A binder for this HTH arsR-type domain-containing protein from Corynebacterium faced a chemically mixed surface. The site was largely helical, with small polar side chains, a histidine, a proline and a valine lying among charges of both signs. Covering such a surface means shielding its nonpolar atoms while replacing the hydrogen bonds that its polar groups would otherwise make with water.

Target sequence: MDSSPSNADNTPDGQCCSLSSGPLSQSDSLRFSQQFKVLADPARLRLLSILCDEGCGPMSVTQLTELSGLSQPTVSHHLGKLRESGLLIKQQSGRTVTHRVQKEAFSTLRQLLSFD

Starting minibinder, 85 residues: GLSEEEIREIIVETIEEYGVSEDNYDSLSNAVYVRVYKRIAEREGLPESDKRVLEIFWEQEDMIEAIFKEVVAEFKAEKEEEENG

Modelled complex:
């Protein structure tokens, strides 16, 4: 016996998802689907976790290479895919290219996966 | 940097070796990046770790991606014709 009901008043029974504006439009579902396809890669997830551990960037390709153990062109490839999908932002400082996490894009994806 | 023709040659060679499918597009793209990067380092007489190689690569990234997409589309069309014939 012994479940505690202390949290029940914040989450009505029967609600499953926190999408507040109803079902996705067709265009939004296509856009988010492409972002999830990009995330469905072990190396890209690992690179994102390294970025998160380092304050969400900005980080250079050289820094990510050292921390990931992948080669520079392989890191560049994965960062390019994440950038094209809108999940990273490229910044250029002189001759150095860095990337940082596009936090708003991830906040939106989190809302899609927020189940009560 | 590399000329458009050199980049195209690398991409064609890579596709001929790997094939083109829905399941291998990421691996194919990565292999192209690796091969173009190595050719840039070789052309410049620099080790792959030299930041100047990466700088040149990033200057050409948009061209590499444009040619890659074009050549992939050409090979997919050829593959469909062979399967149909």
């Amino acid at each position: 016996m012994d479940s505690s009901p202390s949290n029940a008043d914040n989450t009505p029974d029967g609600q499953c998802c926190s999408l507040s504006s109803g079902p996705l439009s067709q265009s939004d579902s296509l856009r988010f689907s492409q972002q999830f396809k990009v995330l469905a890669d072990p190396a890209r997830l690992r690179l994102l976790s390294i970025l998160c551990d380092e304050g969400c960037g900005p980080m250079s390709v050289t820094q990510l290479t050292e921390l990931s153990g992948l080669s520079q062109p392989t890191v560049s490839h994965h960062l390019g895919k994440l950038r094209e999908s809108g999940l990273l932002i490229k910044q250029q400082s002189g001759r150095t290219v860095t990337h940082r996490v596009q936090k708003e894009a991830f906040s939106t994806l989190r809302q899609l996966l927020s189940f009560d | 940097g590399l000329s458009e023709e050199e980049i195209r040659e690398i991409i064609v060679e890579t596709i001929e070796e790997y094939g083109v499918s829905e399941d291998n597009y990421d691996s194919l793209s990565n292999a192209v990046y690796v091969r173009v990067y190595k050719r840039i380092a070789e052309r410049e007489g620099l080790p792959e770790s030299d930041k100047r190689v990466l700088e040149i690569f990033w200057e050409q990234e948009d061209m590499i991606e444009a040619i890659f997409k074009e050549v992939v589309a050409e090979f997919k069309a050829e593959k469909e014709e062979e399967e149909n014939g």

The binder met the target with its second and third helices. Each trial applied several swaps to the parent sequence, the best design up to that point. All structures and effects on binding were computed, not measured.

## Trial 1: N30S, L54Y

Binder Asn30, on helix 2, hydrogen-bonded to target Thr74 and lay against His77, while binder Leu54, on helix 3, touched target Val61. Together, N30S and L54Y were predicted to be strongly deleterious. No reliable complex emerged. Serine may have been too short to preserve the contacts, or tyrosine too bulky for its space.

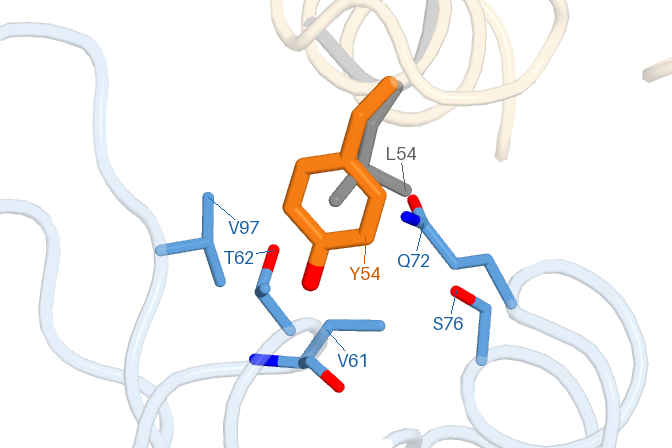
L54Y is overlaid on the parent pose near target Val61 and Gln72, with the old side chain gray, the new one orange and target residues blue. The close-ups each come from a single predicted structure, whose polar contacts are dashed; some don't hold up in repeat predictions, and the text doesn't count them.

## Trial 2: D26N, N30Q, Y33T

Binder Asp26 formed a salt bridge with target Arg44 and a hydrogen bond to His77, close to the like-charged Asp41. D26N neutralized it, N30Q lengthened the partner of target Thr74, and Y33T removed a ring from target Ser76 and His77. Predicted affinity fell sharply. The binder could not be placed with confidence, perhaps because all three swaps disturbed residues surrounding the same target histidine.

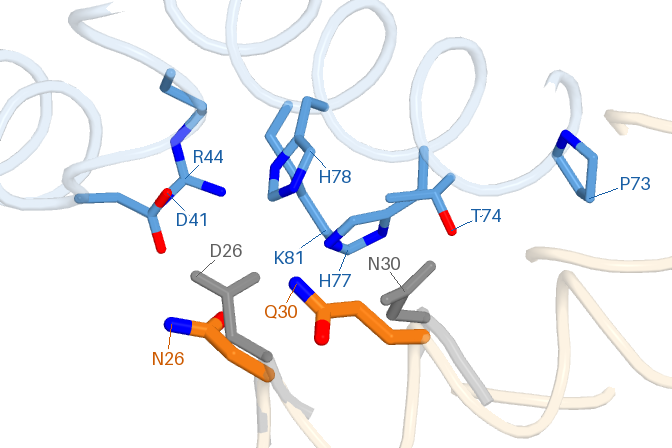
D26N and N30Q are overlaid on the parent pose beside target Arg44, Thr74 and His77.

## Trial 3: N30H, F75K

N30H replaced the amide facing target Thr74 and His77 with an imidazole, and F75K changed a helix 3 residue with no lasting target contact. The variant was predicted to bind much more tightly and became the parent sequence.

Binder His30 kept the asparagine's contacts and added a backbone hydrogen bond with target His77. Binder Tyr37 moved its hydrogen bond from target Gln72 to Ser76, and binder Glu48 gained a backbone hydrogen bond with target Gln72. A ring able both to pack and to hydrogen-bond plausibly suited this polar patch, although F75K may have contributed.

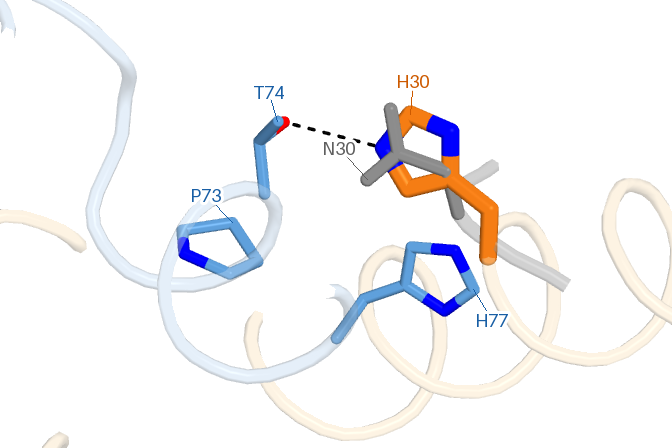
N30H is shown with target Pro73, Thr74 and His77.

## Trial 4: Y37R, L54K

Binder Tyr37 covered target Gln72, Pro73 and Ser76, and binder Leu54 rested on target Val61 and Gln72. With Y37R and L54K, predicted binding was greatly reduced. There was no dependable pose to inspect, but flexible, charged side chains were probably poor covers for proline and valine.

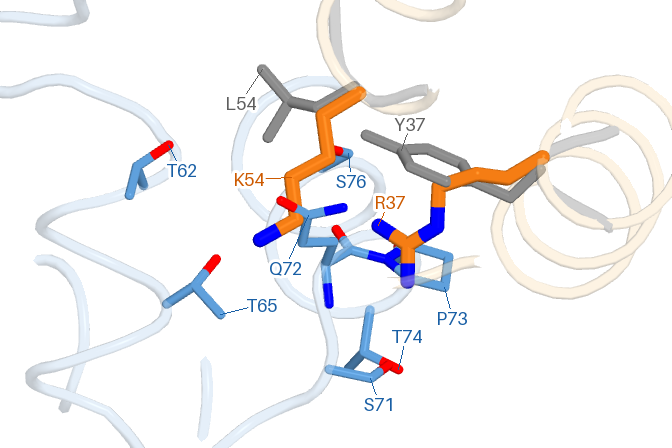
Y37R and L54K are overlaid on the parent pose near target Gln72, Pro73 and Ser76.

## Trial 5: D26V, H30Y, E55A

D26V and E55A removed the binder's salt bridges to target Arg44 and Arg95, respectively, while H30Y enlarged the ring against target Thr74 and His77. The set was predicted to destabilize the complex severely. Its geometry was left uncertain, and either the lost charge pairs or crowding by tyrosine could have been responsible.

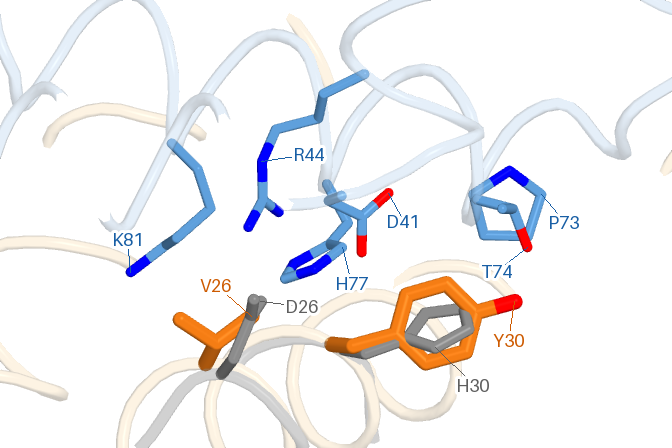
D26V and H30Y are overlaid on the parent pose beside target Arg44, Thr74 and His77.

## Trial 6: H30S, E61Q

H30S took the imidazole away from target Thr74 and His77, and E61Q neutralized a helix 3 glutamate paired with target Arg83 and Lys90. Predicted affinity dropped steeply, and no convincing arrangement was found. Serine at binder position 30 had now accompanied two large losses, suggesting that it was too small, though it was never tested alone.

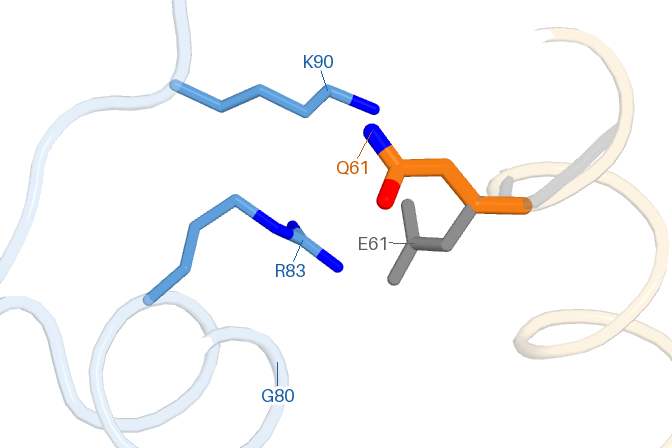
E61Q is overlaid on the parent pose near target Arg83 and Lys90.

## Trial 7: H30E, Y33L, W58D

H30E and Y33L replaced both binder rings touching target His77. W58D changed a tryptophan that hydrogen-bonded to target Ser76 and spread across Val61, Leu79, Lys90, Val97 and His99. This variant was predicted to bind far more weakly. It gave no trustworthy pose, but burying a carboxylate against that partly nonpolar patch would probably have been costly.

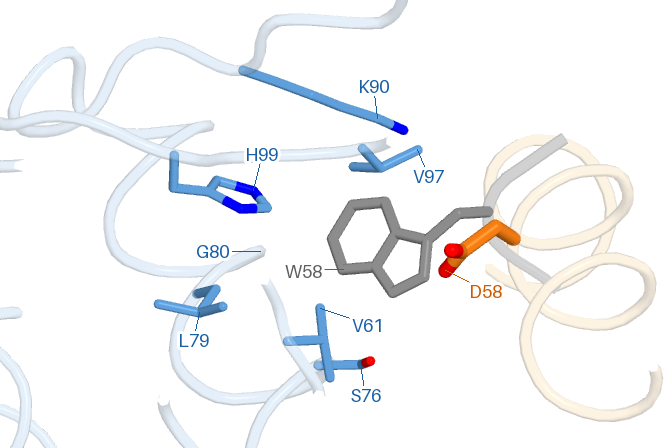
W58D is shown with target Val61, Ser76, Leu79 and Val97.

## Trial 8: L54Q, W58L

L54Q put an amide where leucine had touched target Val61 and Gln72, and W58L shrank the indole that reached from target Val61 to His99. The pair was predicted to be beneficial and was carried forward.

Binder Gln54 lay against target Gln72, while binder Leu58 retained only target Val61. Binder Phe57 gained contact with target Pro73, although the hydrogen bonds acquired by binder Tyr37 and Glu48 disappeared. The contacts did not readily explain the gain. A smaller, still nonpolar residue may have let helix 3 settle more comfortably.

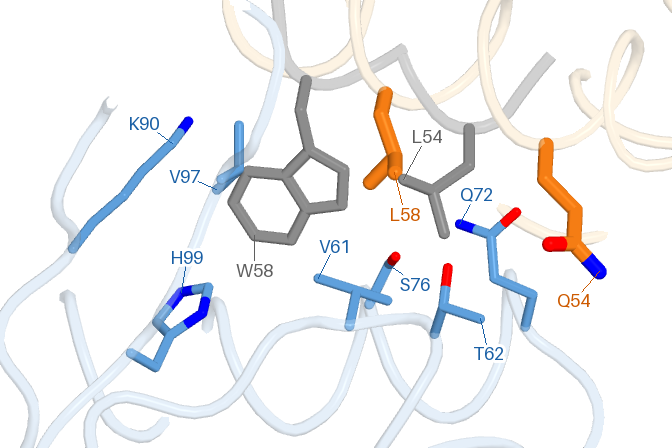
W58L and L54Q are shown with target Val61, Gln72 and Val97.

## Trial 9: S29Q, H30E, Y33L

Binder Ser29 hydrogen-bonded to target His77, binder His30 engaged target Thr74 and His77, and binder Tyr33 spanned target Pro73, Ser76 and His77. After S29Q, H30E and Y33L, predicted binding was reduced. Binder Glu30 kept the histidine's contacts, but Gln29 lost the serine's hydrogen bond and Leu33 reached only target His77. Poorer coverage of the target helix was a likely cause.

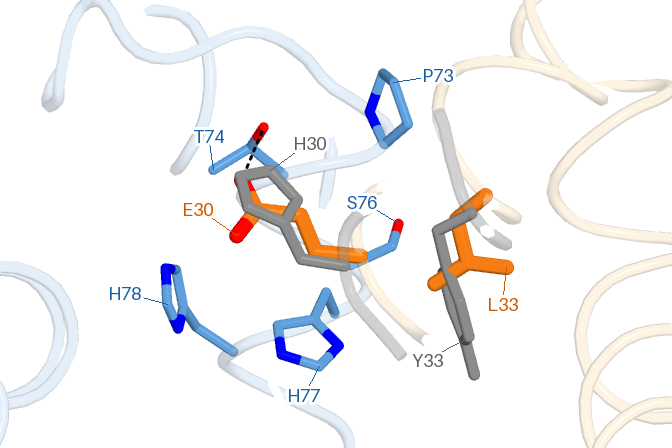
H30E and Y33L are shown with target Pro73, Thr74, Ser76 and His77.

## Trial 10: S29G, H30N, Q54A

S29G removed the hydroxyl bonded to target His77, H30N restored the original partner of target Thr74, and Q54A trimmed the side chain on target Gln72. Predicted binding was essentially unchanged, and the parent sequence was retained.

Binder Gly29 only grazed target His77, but binder Asn30 and Asp26 made backbone hydrogen bonds with it, and the bond to target Thr74 survived. Binder Ala54 made a backbone hydrogen bond with target Gln72. These interactions may have offset the losses.

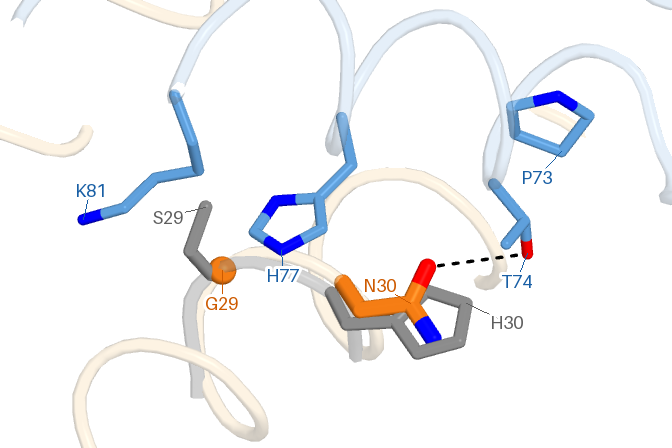
H30N and S29G are shown with target Thr74 and His77.

## Trial 11: Y33Q, F57Y

Binder Tyr33 and Phe57 both rested on target Pro73 and Ser76, with the tyrosine also covering His77. Combining Y33Q with F57Y was predicted to be highly deleterious. Binder Gln33 touched and hydrogen-bonded to target His77, but binder Ser29 lost its own bond there, and Tyr57 scarcely reached the target. The new hydrogen bond apparently could not make up for the lost aromatic packing.

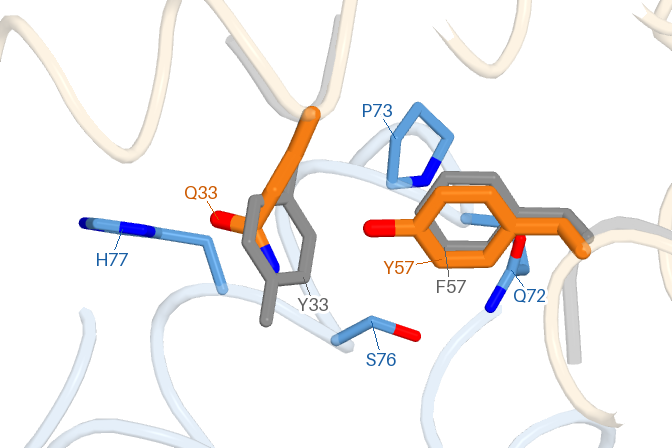
Y33Q and F57Y are shown with target Pro73, Ser76 and His77.

## Trial 12: Y25Q, Y33Q, K69R

Y33Q again replaced the ring over target Pro73, Ser76 and His77. It came with Y25Q, at a residue brushing target Lys81, and K69R, at one paired with target Glu84. Predicted affinity fell a long way.

Binder Gln25 kept the glancing contact and Arg69 kept the salt bridge, though with less packing, while Gln33 engaged only target His77. Since its companions changed the interface little, Y33Q was the likeliest cause.

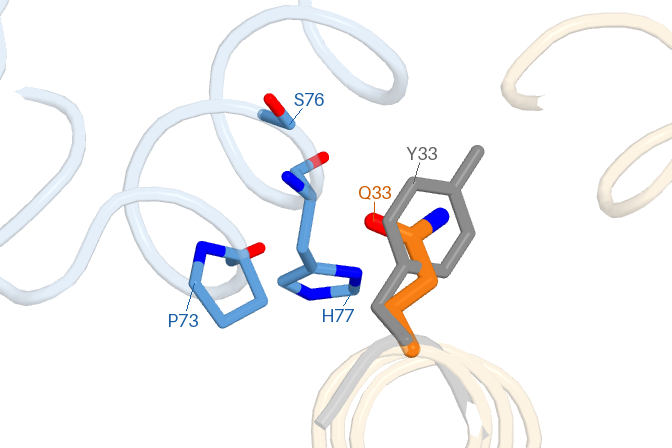
Y33Q is shown with target Pro73, Ser76 and His77.

## Trial 13: D26F, Y37W

D26F replaced the carboxylate that held target Arg44 and His77, and Y37W enlarged the ring on target Gln72 and Pro73. The swaps were predicted to destabilize the complex. Binder Trp37 kept the tyrosine's partners, whereas Phe26 lay against target Lys37, Val38 and Lys81, and binder Phe57 left target Pro73. The new nonpolar contacts probably did not repay the lost salt bridge and hydrogen bond.

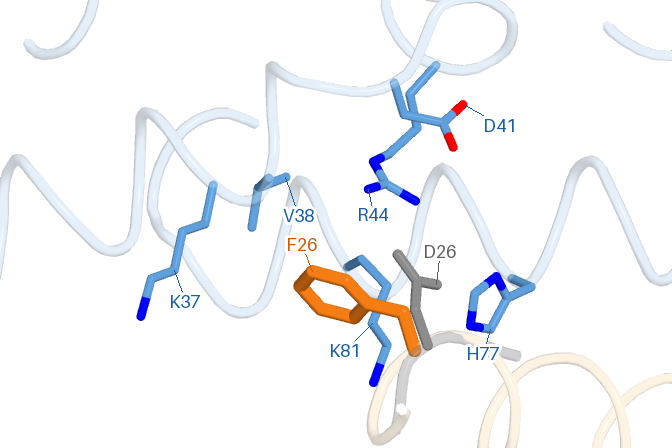
D26F is shown with target Lys37, Val38, Arg44 and Lys81.

## Trial 14: H30R, Y33F

H30R changed the binder's hydrogen-bond partner for target Thr74, while Y33F removed the hydroxyl from the ring on target Pro73, Ser76 and His77. The resulting design was predicted to bind more weakly. Binder Phe33 preserved the packing, but Arg30 held only target His77. Losing target Thr74 was the more visible explanation, although a role for the hydroxyl could not be excluded.

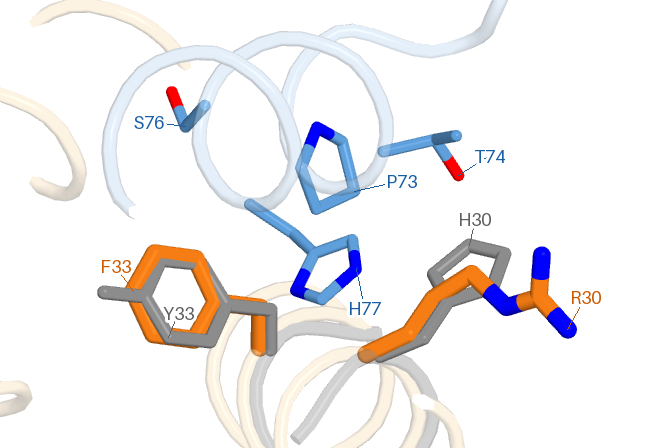
Y33F and H30R are shown with target Pro73, Thr74, Ser76 and His77.

## Trial 15: S29G, E65S, E83L

Binder Glu65 formed a salt bridge with target Arg83 but also sat near target Glu84. E65S removed its charge, S29G removed a hydroxyl bonded to target His77, and E83L altered a binder residue without persistent target contact. Predicted affinity rose, and this variant became the parent sequence.

Binder Ser65 and Gly29 only skimmed the target, while binder Asp26 gained a backbone hydrogen bond with target His77. Relief of repulsion from target Glu84 was a plausible reason, especially as S29G had appeared in a neutral set, but no swap was isolated.

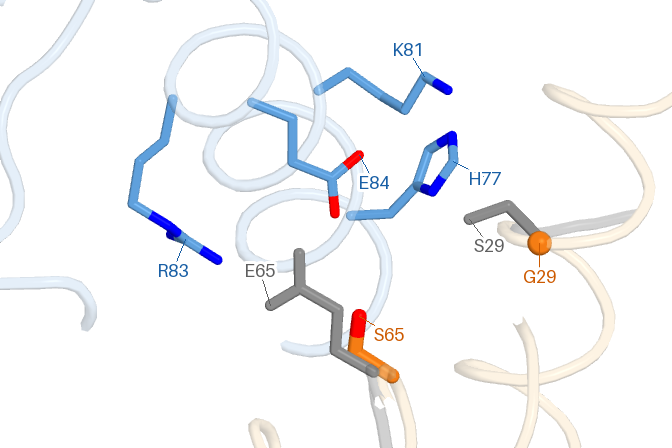
E65S and S29G are shown with target His77, Arg83 and Glu84.

## Trial 16: D26E, Y37R, E61D

D26E lengthened the acid bound to target Arg44 and His77, Y37R replaced the ring on target Gln72 and Pro73, and E61D shortened an acid in faint contact with target Ser76 and Arg83. Predicted binding was severely reduced.

The binder adopted a different pose, with its Glu26 at target Ser76 and His99, its Asp61 at target Ser71 and Thr74, and its Arg37 without a steady partner. The original fit may have depended on aspartate's short reach, the aromatic ring, or both.

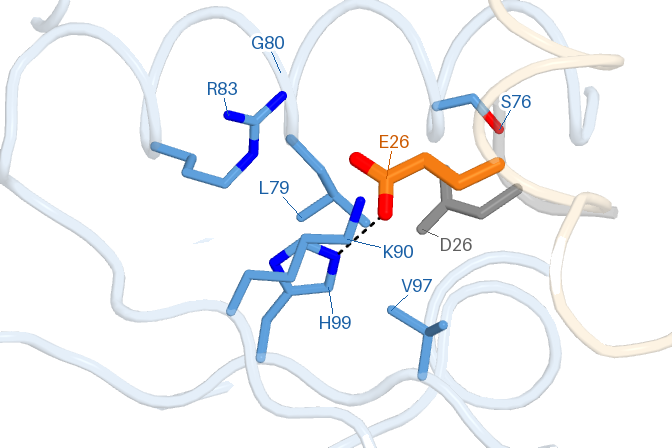
D26E is shown near target Ser76 and His99, with the old binder overlaid on the new pose.

## Trial 17: H30E, Y33L, E61W

H30E and Y33L replaced the binder rings covering target Thr74, Ser76 and His77, and E61W put an indole where glutamate had hardly touched target Ser76 and Arg83. The combination was predicted to be strongly deleterious, and no credible complex formed. Every variant containing both H30E and Y33L had lost ground, which implicated that pair, though the tryptophan's bulk may have added to the cost.

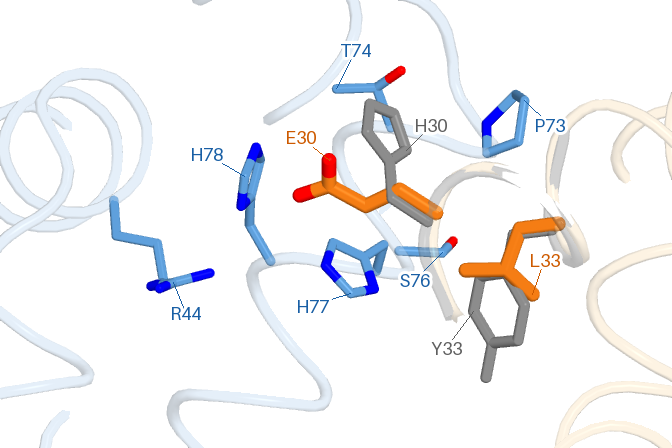
H30E and Y33L are overlaid on the parent pose beside target Thr74, Ser76 and His77.

## The resulting design

The best design came from trial 15: GLSEEEIREIIVETIEEYGVSEDNYDSLGHAVYVRVYKRIAEREGLPESDKRVQEIFLEQEDMISAIFKEVVAEKKAEKEEELNG

It carried S29G, N30H, L54Q, W58L, E65S, F75K and E83L. Its interface was modelled with confidence, and it was predicted to bind far more tightly than the starting design.

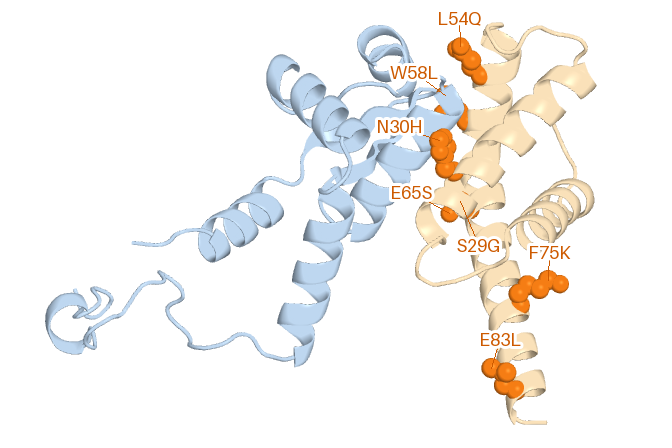
The whole final complex is shown with the target pale blue, the binder pale orange and side chains that differ from the start as orange spheres.

Because swaps always came in groups, the preferences of single positions remained inferences. On binder helix 2, the predictions favored aspartate at 26 for target Arg44 and His77, histidine or asparagine at 30 for target Thr74 and His77, and tyrosines at 33 and 37 to cover the target helix from Gln72 to His77. Binder Val34 and Phe57 supplied nonpolar packing on target Pro73.

On binder helix 3, they favored leucine at 58 against target Val61, glutamine or perhaps alanine at 54 beside target Gln72, and a small neutral residue at 65 near target Glu84. Binder Asp62 and Lys69 provided opposite charges for target Lys90 and Glu84. The predictions disfavored sets that replaced binder Asp26, put serine or a long side chain at 30, removed the ring at 33, or introduced charge at 37, 54 or 58.